# Editing a minibinder against a TetR-type protein

The target, an HTH tetR-type domain-containing protein from Lactobacillaceae: MKPKNETVRRQIIDAATDLIIETGIAGTSTVKVAKRINGAQSNIYSYFKSKEALIAGVFDYHQKLITATLAPALEDATSPKALITSVASALFEFATTHPTSIQIIAAFRAQPSLRHQLPAIDENDVFTKLFGLFRRYQQDGLIKPIPAEFLAEATFSIIVDYCNAKLAGEAYTSALDETTVAQLIADLVLLRA

The starting binder: SLRRLFRYFARLARRTSNPAVRRFLFRIFRRFRRNFSRSGNDRGFDALMEALREAARPILRRE

Folding the sequences together gives this model.
């Protein structure tokens, strides 16, 4: 059995990332990934036991990058409005520096059938903290009486979909700038008498 | 009902003068239906969709 090599593992993830962006998840295979890195399919199998494991590995890699960006945004929040502003700002900037990661996250979220193959949300401290903040604000009467997990997921989904559409040159206009998107989320989430 | 709310939101989105805003809001609406309508919490989903409709109103009325 060959020893595992983190450089080779990363090359496999990078090739799979590029293929997912080019051909979608359905169009990606371990054969195509091996070809892209000039390696054998059995070399891929040494690192990822299946296509499903490879796809989960790609998602995990990119999600770790995005949650590393989110973690400090959660530390400074003193109100739900401040939290929404911080999270949105962090993700808008992340999209400019890591456009590939936004594209991957958006592609995975478009396919709910893959949810069972992805790491559980409770295995990710950053998302657990985000949900906990929303639940606390709801207990304090600061956000709408809508399930806190719905509001947190909706917040993340709106931002990621906006960033991905902007990268694709689609829904981006001055009439729907980042400030407008953040205000849309605030109006969706905040309790207003 | 969900189908009446969907038709209302789709009609409201078509009234905006900005095609990019319309496409974005319609995409969000489809995403929420896909992600939350299968949760088994119909009341929570209805409340979320009503909140989205209200939050989108200022953007859709912008000229």
């Amino acid at each position: 059995m060959k020893p595992k090599n983190e450089t080779v593992r990363r090359q496999i993830i990078d090739a799979a990332t590029d293929l997912i962006i080019e051909t979608g998840i359905a169009g990606t295979s371990t054969v195509k990934v091996a070809k892209r890195i000039n390696g054998a399919q059995s070399n891929i199998y040494s690192y990822f036991k299946s296509k499903e494991a490879l796809i989960a590995g790609v998602f995990d890699y990119h999600q770790k990058l995005i949650t590393a960006t989110l973690a400090p945004a959660l530390e400074d929040a003193t109100s739900p409005k401040a939290l929404i502003t911080s999270v949105a700002s962090a993700l808008f900037e992340f999209a400019t520096t890591h456009p590939t990661s936004i594209q991957i996250i958006a592609a995975f979220r478009a396919q709910p059938s893959l949810r069972h193959q992805l790491p559980a949300i409770d295995e990710n401290d950053v998302f657990t903290k985000l949900f906990g903040l929303f639940r606390r604000y709801q207990q304090d009467g600061l956000i709408k009486p809508i399930p806190a997990e719905f509001l947190a997921e909706a917040t993340f989904s709106i931002i990621v979909d906006y960033c991905n559409a902007k990268l694709a040159g689609e829904a981006y206009t001055s009439a729907l700038d980042e400030t407008t998107v953040a205000q849309l989320i605030a109006d969706l989430v905040l309790l207003r008498a | 009902s969900l189908r009446r709310l969907f038709r209302y939101f789709a009609r409201l989105a078509r009234r905006t003068s900005n095609p990019a805003v319309r496409r974005f809001l319609f995409r969000i609406f489809r995403r929420f239906r896909r992600n939350f309508s299968r949760s088994g919490n119909d009341r929570g989903f209805d409340a979320l969709m009503e909140a989205l409709r209200e939050a989108a109103r200022p953007i859709l009325r912008r000229e």

The binder's second and third helices lie against a mostly helical site, where nonpolar target residues such as Ile146, Phe150, Ile158 and Leu176 mix with acidic ones such as Asp161. Every residue numbered above 100 is the target's; the rest are the binder's. However plausible, all structures and binding effects here are predictions, not measurements. Each design edits the template, the best binder so far.

## Design 1

Problem: F24M, I28Y and A56L replace Phe24, which packs against target Tyr162 and Leu176; Ile28, against Ile158; and Ala56, which grazes Leu184. Is this variant a stronger binder?

Solution: No, it is predicted to be far weaker, with no reliable pose. Losing one ring while enlarging two other side chains may spoil the fit.

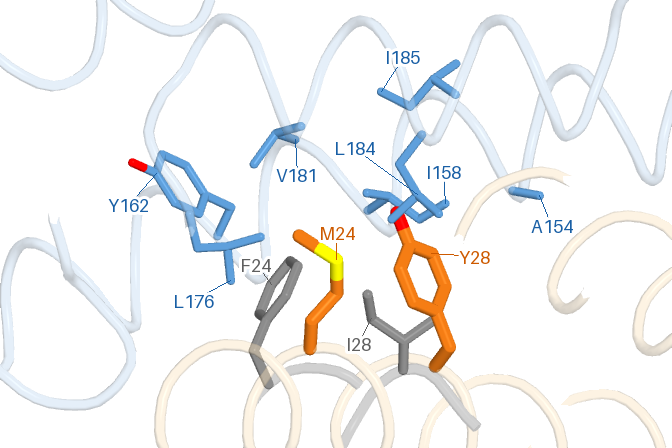
F24M and I28Y, overlaid on the template's pose near Ile158, Tyr162 and Leu176, with old side chains gray, new ones orange and target residues blue. The close-ups each come from a single predicted structure, whose polar contacts are dashed; the discussion ignores those that don't recur across predictions.

## Design 2

Problem: F24I and F32V replace rings touching Tyr162/Leu176 and Ala154/Ile158, respectively. R34L replaces an arginine that rests on Pro112 and hydrogen-bonds to Ala110's backbone. Do they give better affinity than the template has?

Solution: No, predicted affinity is much poorer, and docking is uncertain. The shorter side chains probably leave gaps, and leucine's cannot hydrogen-bond.

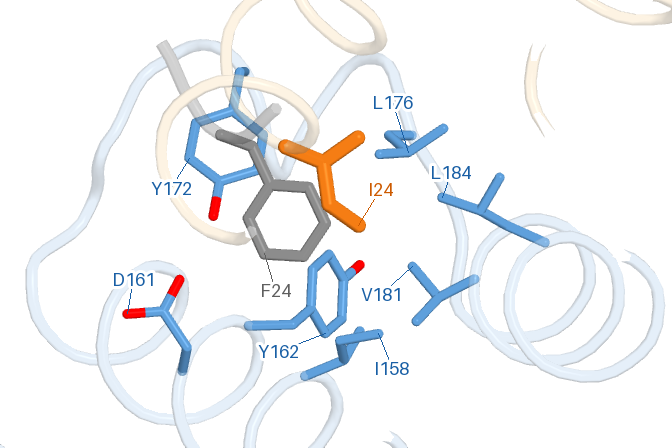
F24I near Tyr162 and Leu176.

## Design 3

Problem: R31W replaces an arginine that touches Ala110, hydrogen-bonds to Arg109's backbone and salt-bridges Asp161. F45H and R62I alter residues brushing Phe150 and Ala175/Thr180. Do they impair binding?

Solution: Yes, modelled binding is impaired. Trp31 spreads from Phe150 to Ile158, while His45 and Ile62 make no lasting contact. The binder shifts, perhaps to accommodate the large ring, engaging its first helix but pulling Phe32 off Ile158.

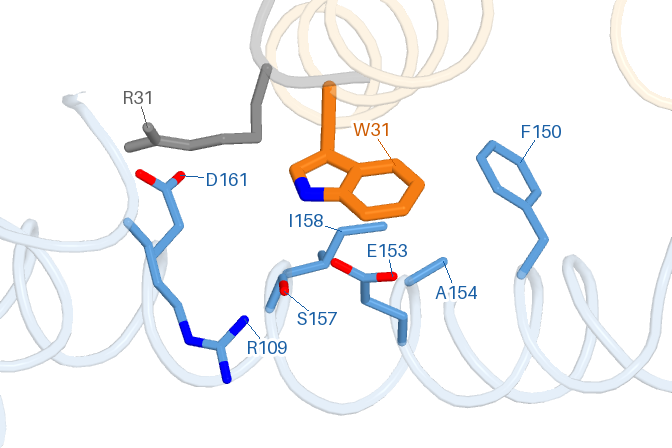
R31W near Phe150, Ser157 and Ile158.

## Design 4

Problem: F32L, F36V and L48F change residues lying against Ala154/Ile158, Phe150/Glu153 and Ile146/Phe150, respectively. Do they compromise binding relative to the template?

Solution: Yes, severely, according to the prediction, and no credible pose emerges. A ring added at 48 may not compensate for two removed from helix 2.

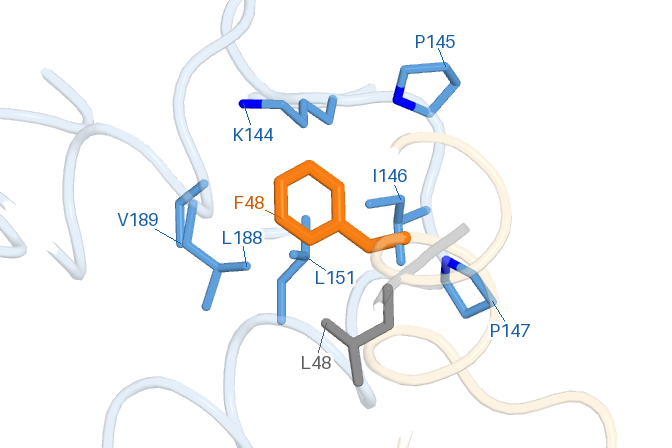
L48F, overlaid on the template's pose near Ile146 and Leu188.

## Design 5

Problem: R31I removes the arginine paired with Asp161, F36A the ring on Phe150 and Glu153, and A55V the alanine against Asp187 and Leu188. Is this a stronger binder?

Solution: No, it is expected to be much weaker. In a shifted pose, Ile31 meets Ser157, Ile158 and Asp161, Ala36 hardly reaches Phe150, and Val55 keeps only Leu188. Ser39 also leaves Phe150, so uncovering that ring may contribute.

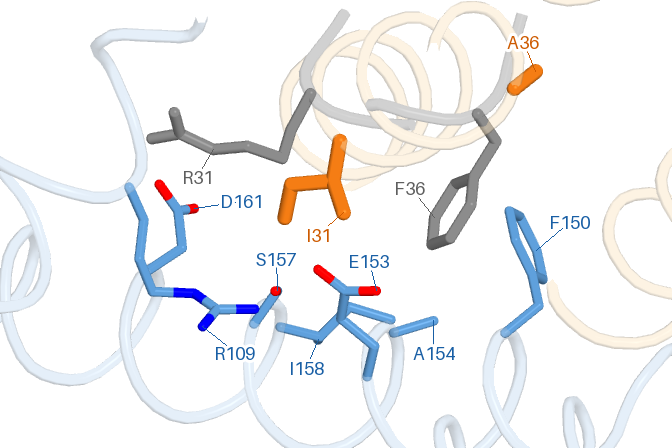
R31I and F36A near Phe150, Ile158 and Asp161.

## Design 6

Problem: F32M, F36A and L48A alter the side chains covering Ala154/Ile158, Phe150/Glu153 and Ile146/Phe150. Does affinity improve on the template's?

Solution: No, computed affinity is far poorer, and the binder's placement is unreliable. Two alanines probably leave too little nonpolar surface against Phe150.

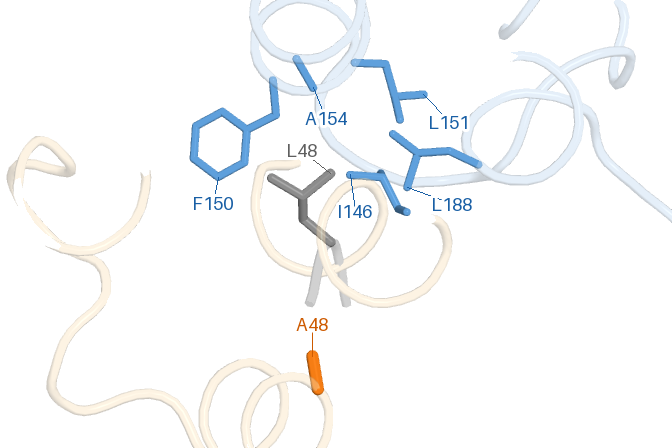
L48A, overlaid on the template's pose near Ile146 and Phe150.

## Design 7

Problem: F24L, R31T and A55L replace residues contacting Tyr162/Leu176, Arg109/Ala110/Asp161 and Asp187/Leu188. Do they impair binding?

Solution: Yes, predicted binding is badly impaired. Leu24 sits on Tyr172 and Leu176, Thr31 only skims the target, and Leu55 trades Leu188 for Leu184. Leu48 and Ile59 each lose a contact, suggesting that bulk at 55 displaces helix 3.

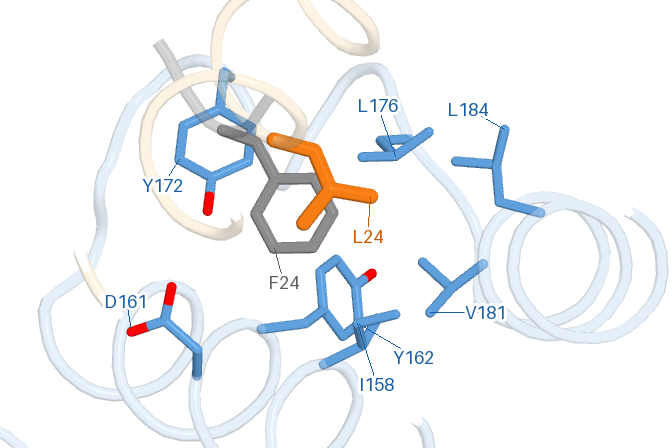
F24L near Tyr162, Tyr172 and Leu176.

## Design 8

Problem: L25Y, N35H and G44I enlarge residues that lightly touch Leu184, Arg109/Glu153/Ser157 and Ile146/Pro147/Phe150, respectively. Do they compromise binding?

Solution: Yes, the model shows a large setback and no dependable pose. A light contact need not mean spare room, and isoleucine may crowd the glycine's spot.

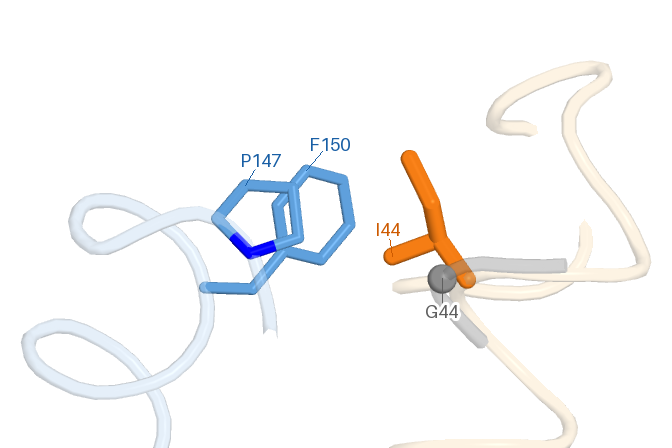
G44I near Pro147 and Phe150.

## Design 9

Problem: R31Y replaces the arginine bonded to Arg109 and Asp161, L48F the leucine on Ile146 and Phe150, and A55M the alanine on Asp187 and Leu188. Is the variant a stronger binder?

Solution: No, it is computed to be far weaker. Phe48 and Met55 keep the same partners, but Tyr31 packs only against Ser157. The added bulk seems to buy little for the polar bonds surrendered.

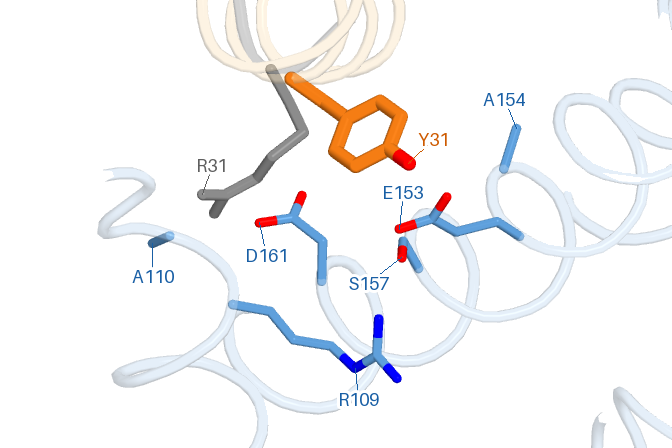
R31Y near Arg109, Ser157 and Asp161.

## Design 10

Problem: F24V, R34A and A55Q change residues resting on Tyr162/Leu176, Ala110/Pro112 and Asp187/Leu188. Do they give better affinity?

Solution: No, expected affinity is much poorer, with no trustworthy pose. Valine and alanine probably fall short of their old partners, while glutamine may crowd Leu188.

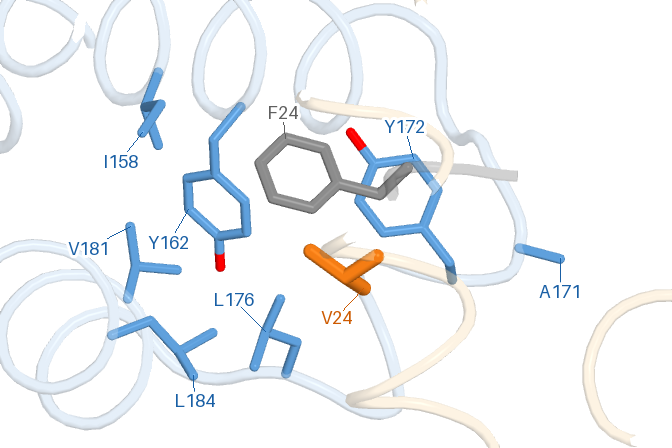
F24V near Tyr162 and Leu176.

## Design 11

Problem: R31Q and R34K replace arginines hydrogen-bonded to the backbones of Arg109 and Ala110. F36G removes the ring against Phe150 and Glu153. Is binding impaired?

Solution: Yes, the prediction is for weaker binding. Lys34 preserves arginine's contacts, but Gln31 makes only glancing ones and Gly36 none that last. Those two are the likelier causes, especially as glycine tends to loosen helices.

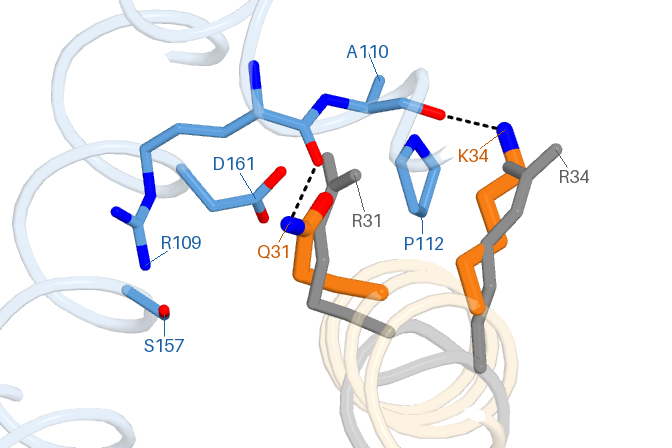
R31Q and R34K near Arg109, Ala110 and Pro112.

## Design 12

Problem: F24L replaces the ring on Tyr162 and Leu176; N35M, an asparagine grazing Arg109, Glu153 and Ser157; and R61E, an arginine with no steady partner. Do they compromise binding?

Solution: No, it is a predicted improvement, and all three edits enter the template. Leu24 contacts Tyr172 and Leu176, Met35 settles on Phe150 and Glu153, and Glu61 stays free. Arg27 takes over the Asp161 salt bridge from Arg31. Methionine's flexible, nonpolar reach plausibly helps, though no edit is tested alone.

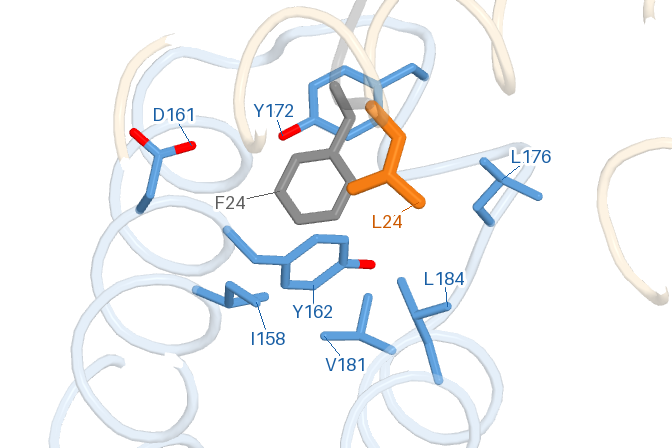
F24L near Ile158, Tyr172 and Leu176.

## Design 13

Problem: V21Y, F32M and A47L change residues lying on Leu176, Ala154/Ile158 and Ile146. Is this a stronger binder than the new template?

Solution: No, modelled binding is far weaker. Tyr21 and Leu47 gain no partners despite their size, and Met32 loses Ile158. These modest contact changes do not explain so large a drop.

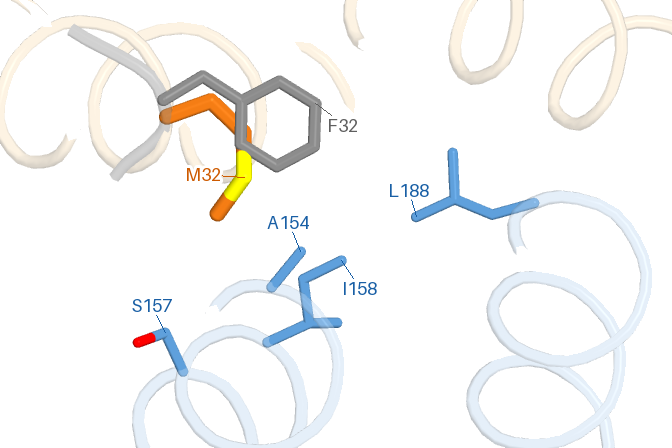
F32M near Ala154 and Ile158.

## Design 14

Problem: L24F restores a ring where leucine touches Tyr172 and Leu176. R31L replaces an arginine now on Ser157 and Arg109's backbone, and R38A one without steady contacts. Do they give better affinity?

Solution: Yes, predicted affinity is better, and this becomes the template. Phe24 reaches Ile158, Tyr172, Leu176, Val181 and Leu184, while Leu31 lies on Ser157, Ile158 and Asp161. Ala38 stays clear. Fuller nonpolar packing is the likely gain, and with Arg27 serving Asp161, position 31 may not need a charge.

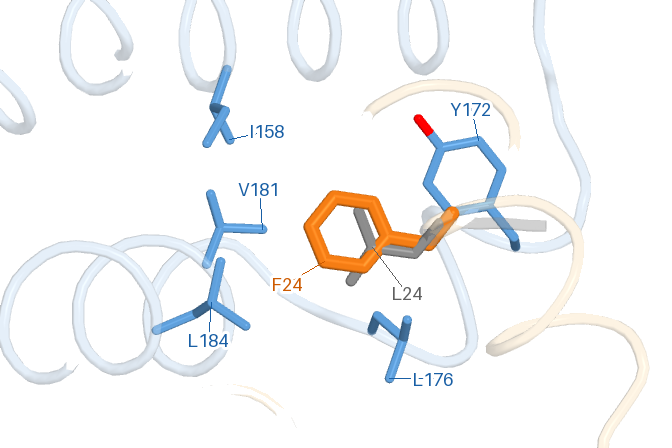
L24F among Ile158, Tyr172, Leu176, Val181 and Leu184.

## Design 15

Problem: A47L enlarges the alanine on Ile146, while L52S and E54D shorten residues brushing Leu188 and Arg192. Do they impair binding?

Solution: Yes, computed binding is greatly impaired. Leu47 and Ser52 keep their partners, Asp54 loses Arg192, and both Phe24 and Ile28 leave Ile158. Serine may weaken the binder's own core, disturbing helix 2 indirectly.

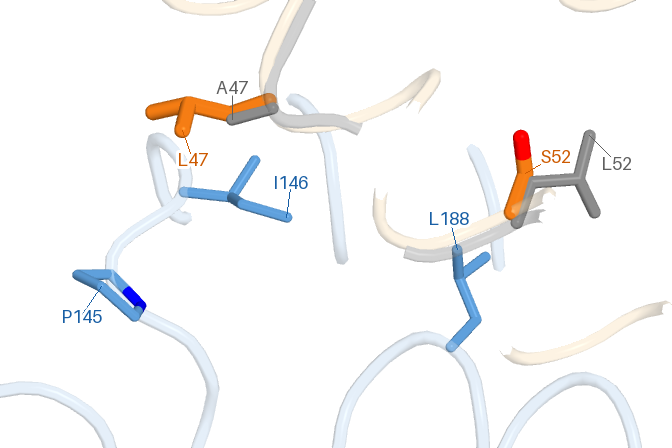
A47L and L52S near Ile146 and Leu188.

## Design 16

Problem: V21Y, L52S and A55V alter residues resting on Leu176, grazing Leu188 and lying against Asp187/Leu188, respectively. Do they compromise binding?

Solution: Yes, a large loss is predicted. Tyr21 adds Thr180, and Ser52 and Val55 retain their partners, but Leu48 leaves Ile146. Serine at 52 is again suspect, as is bulk at 21 or 55.

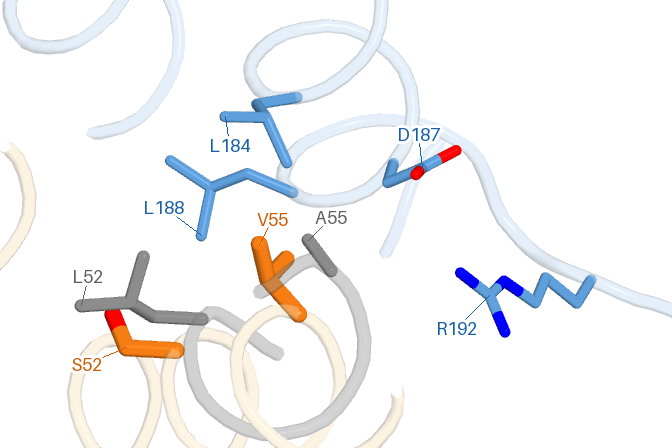
A55V and L52S near Asp187 and Leu188.

## Design 17

Problem: F24M replaces the ring nestled between Ile158, Tyr172, Leu176, Val181 and Leu184. F32M changes the ring on Ala154, and E54D the glutamate brushing Arg192. Is this a stronger binder?

Solution: No, it is predicted to be weaker. Met32 adds Ile158, but Asp54 loses Arg192 and Met24 keeps only Tyr172 and Leu176. Methionine probably fills that pocket less well than phenylalanine.

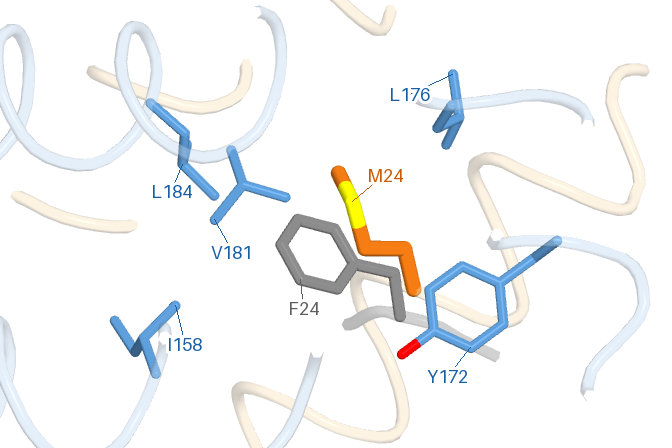
F24M near Ile158, Tyr172 and Leu176.

## What this target wants

Design 14 is the best overall, with a confidently modelled interface and far better predicted binding than the start. Its net edits are R31L, N35M, R38A and R61E.

Final sequence: SLRRLFRYFARLARRTSNPAVRRFLFRIFRLFRRMFSASGNDRGFDALMEALREAARPILERE

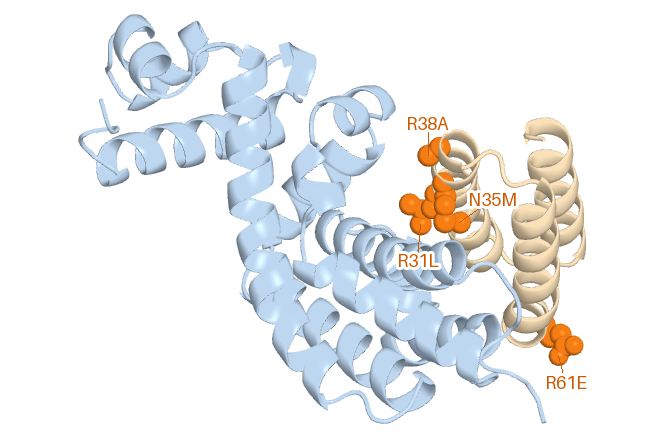
The final complex, with the target pale blue, the binder pale orange and side chains differing from the start as orange spheres.

The predictions favor a largely nonpolar face on binder helix 2: phenylalanine at 24 in the pocket around target Leu176, Ile28 and Leu31 on Ile158, Phe32 on Ala154, and Met35 on Phe150. Leucine is tolerated at 24 but reaches less of the pocket. Positive charge suits the acidic residues alongside, where Arg27 pairs with Asp161 and Glu170, and Arg23 with Glu170. On helix 3, the predictions favor small alanines at 47 and 55, with Leu48 against Ile146 and Leu188.

They argue against large rings at 21 or 31, bulk at 44, 47 or 55, shrinking Phe32 or Phe36, and serine at 52. Because edits always come in threes, each of these preferences remains an inference.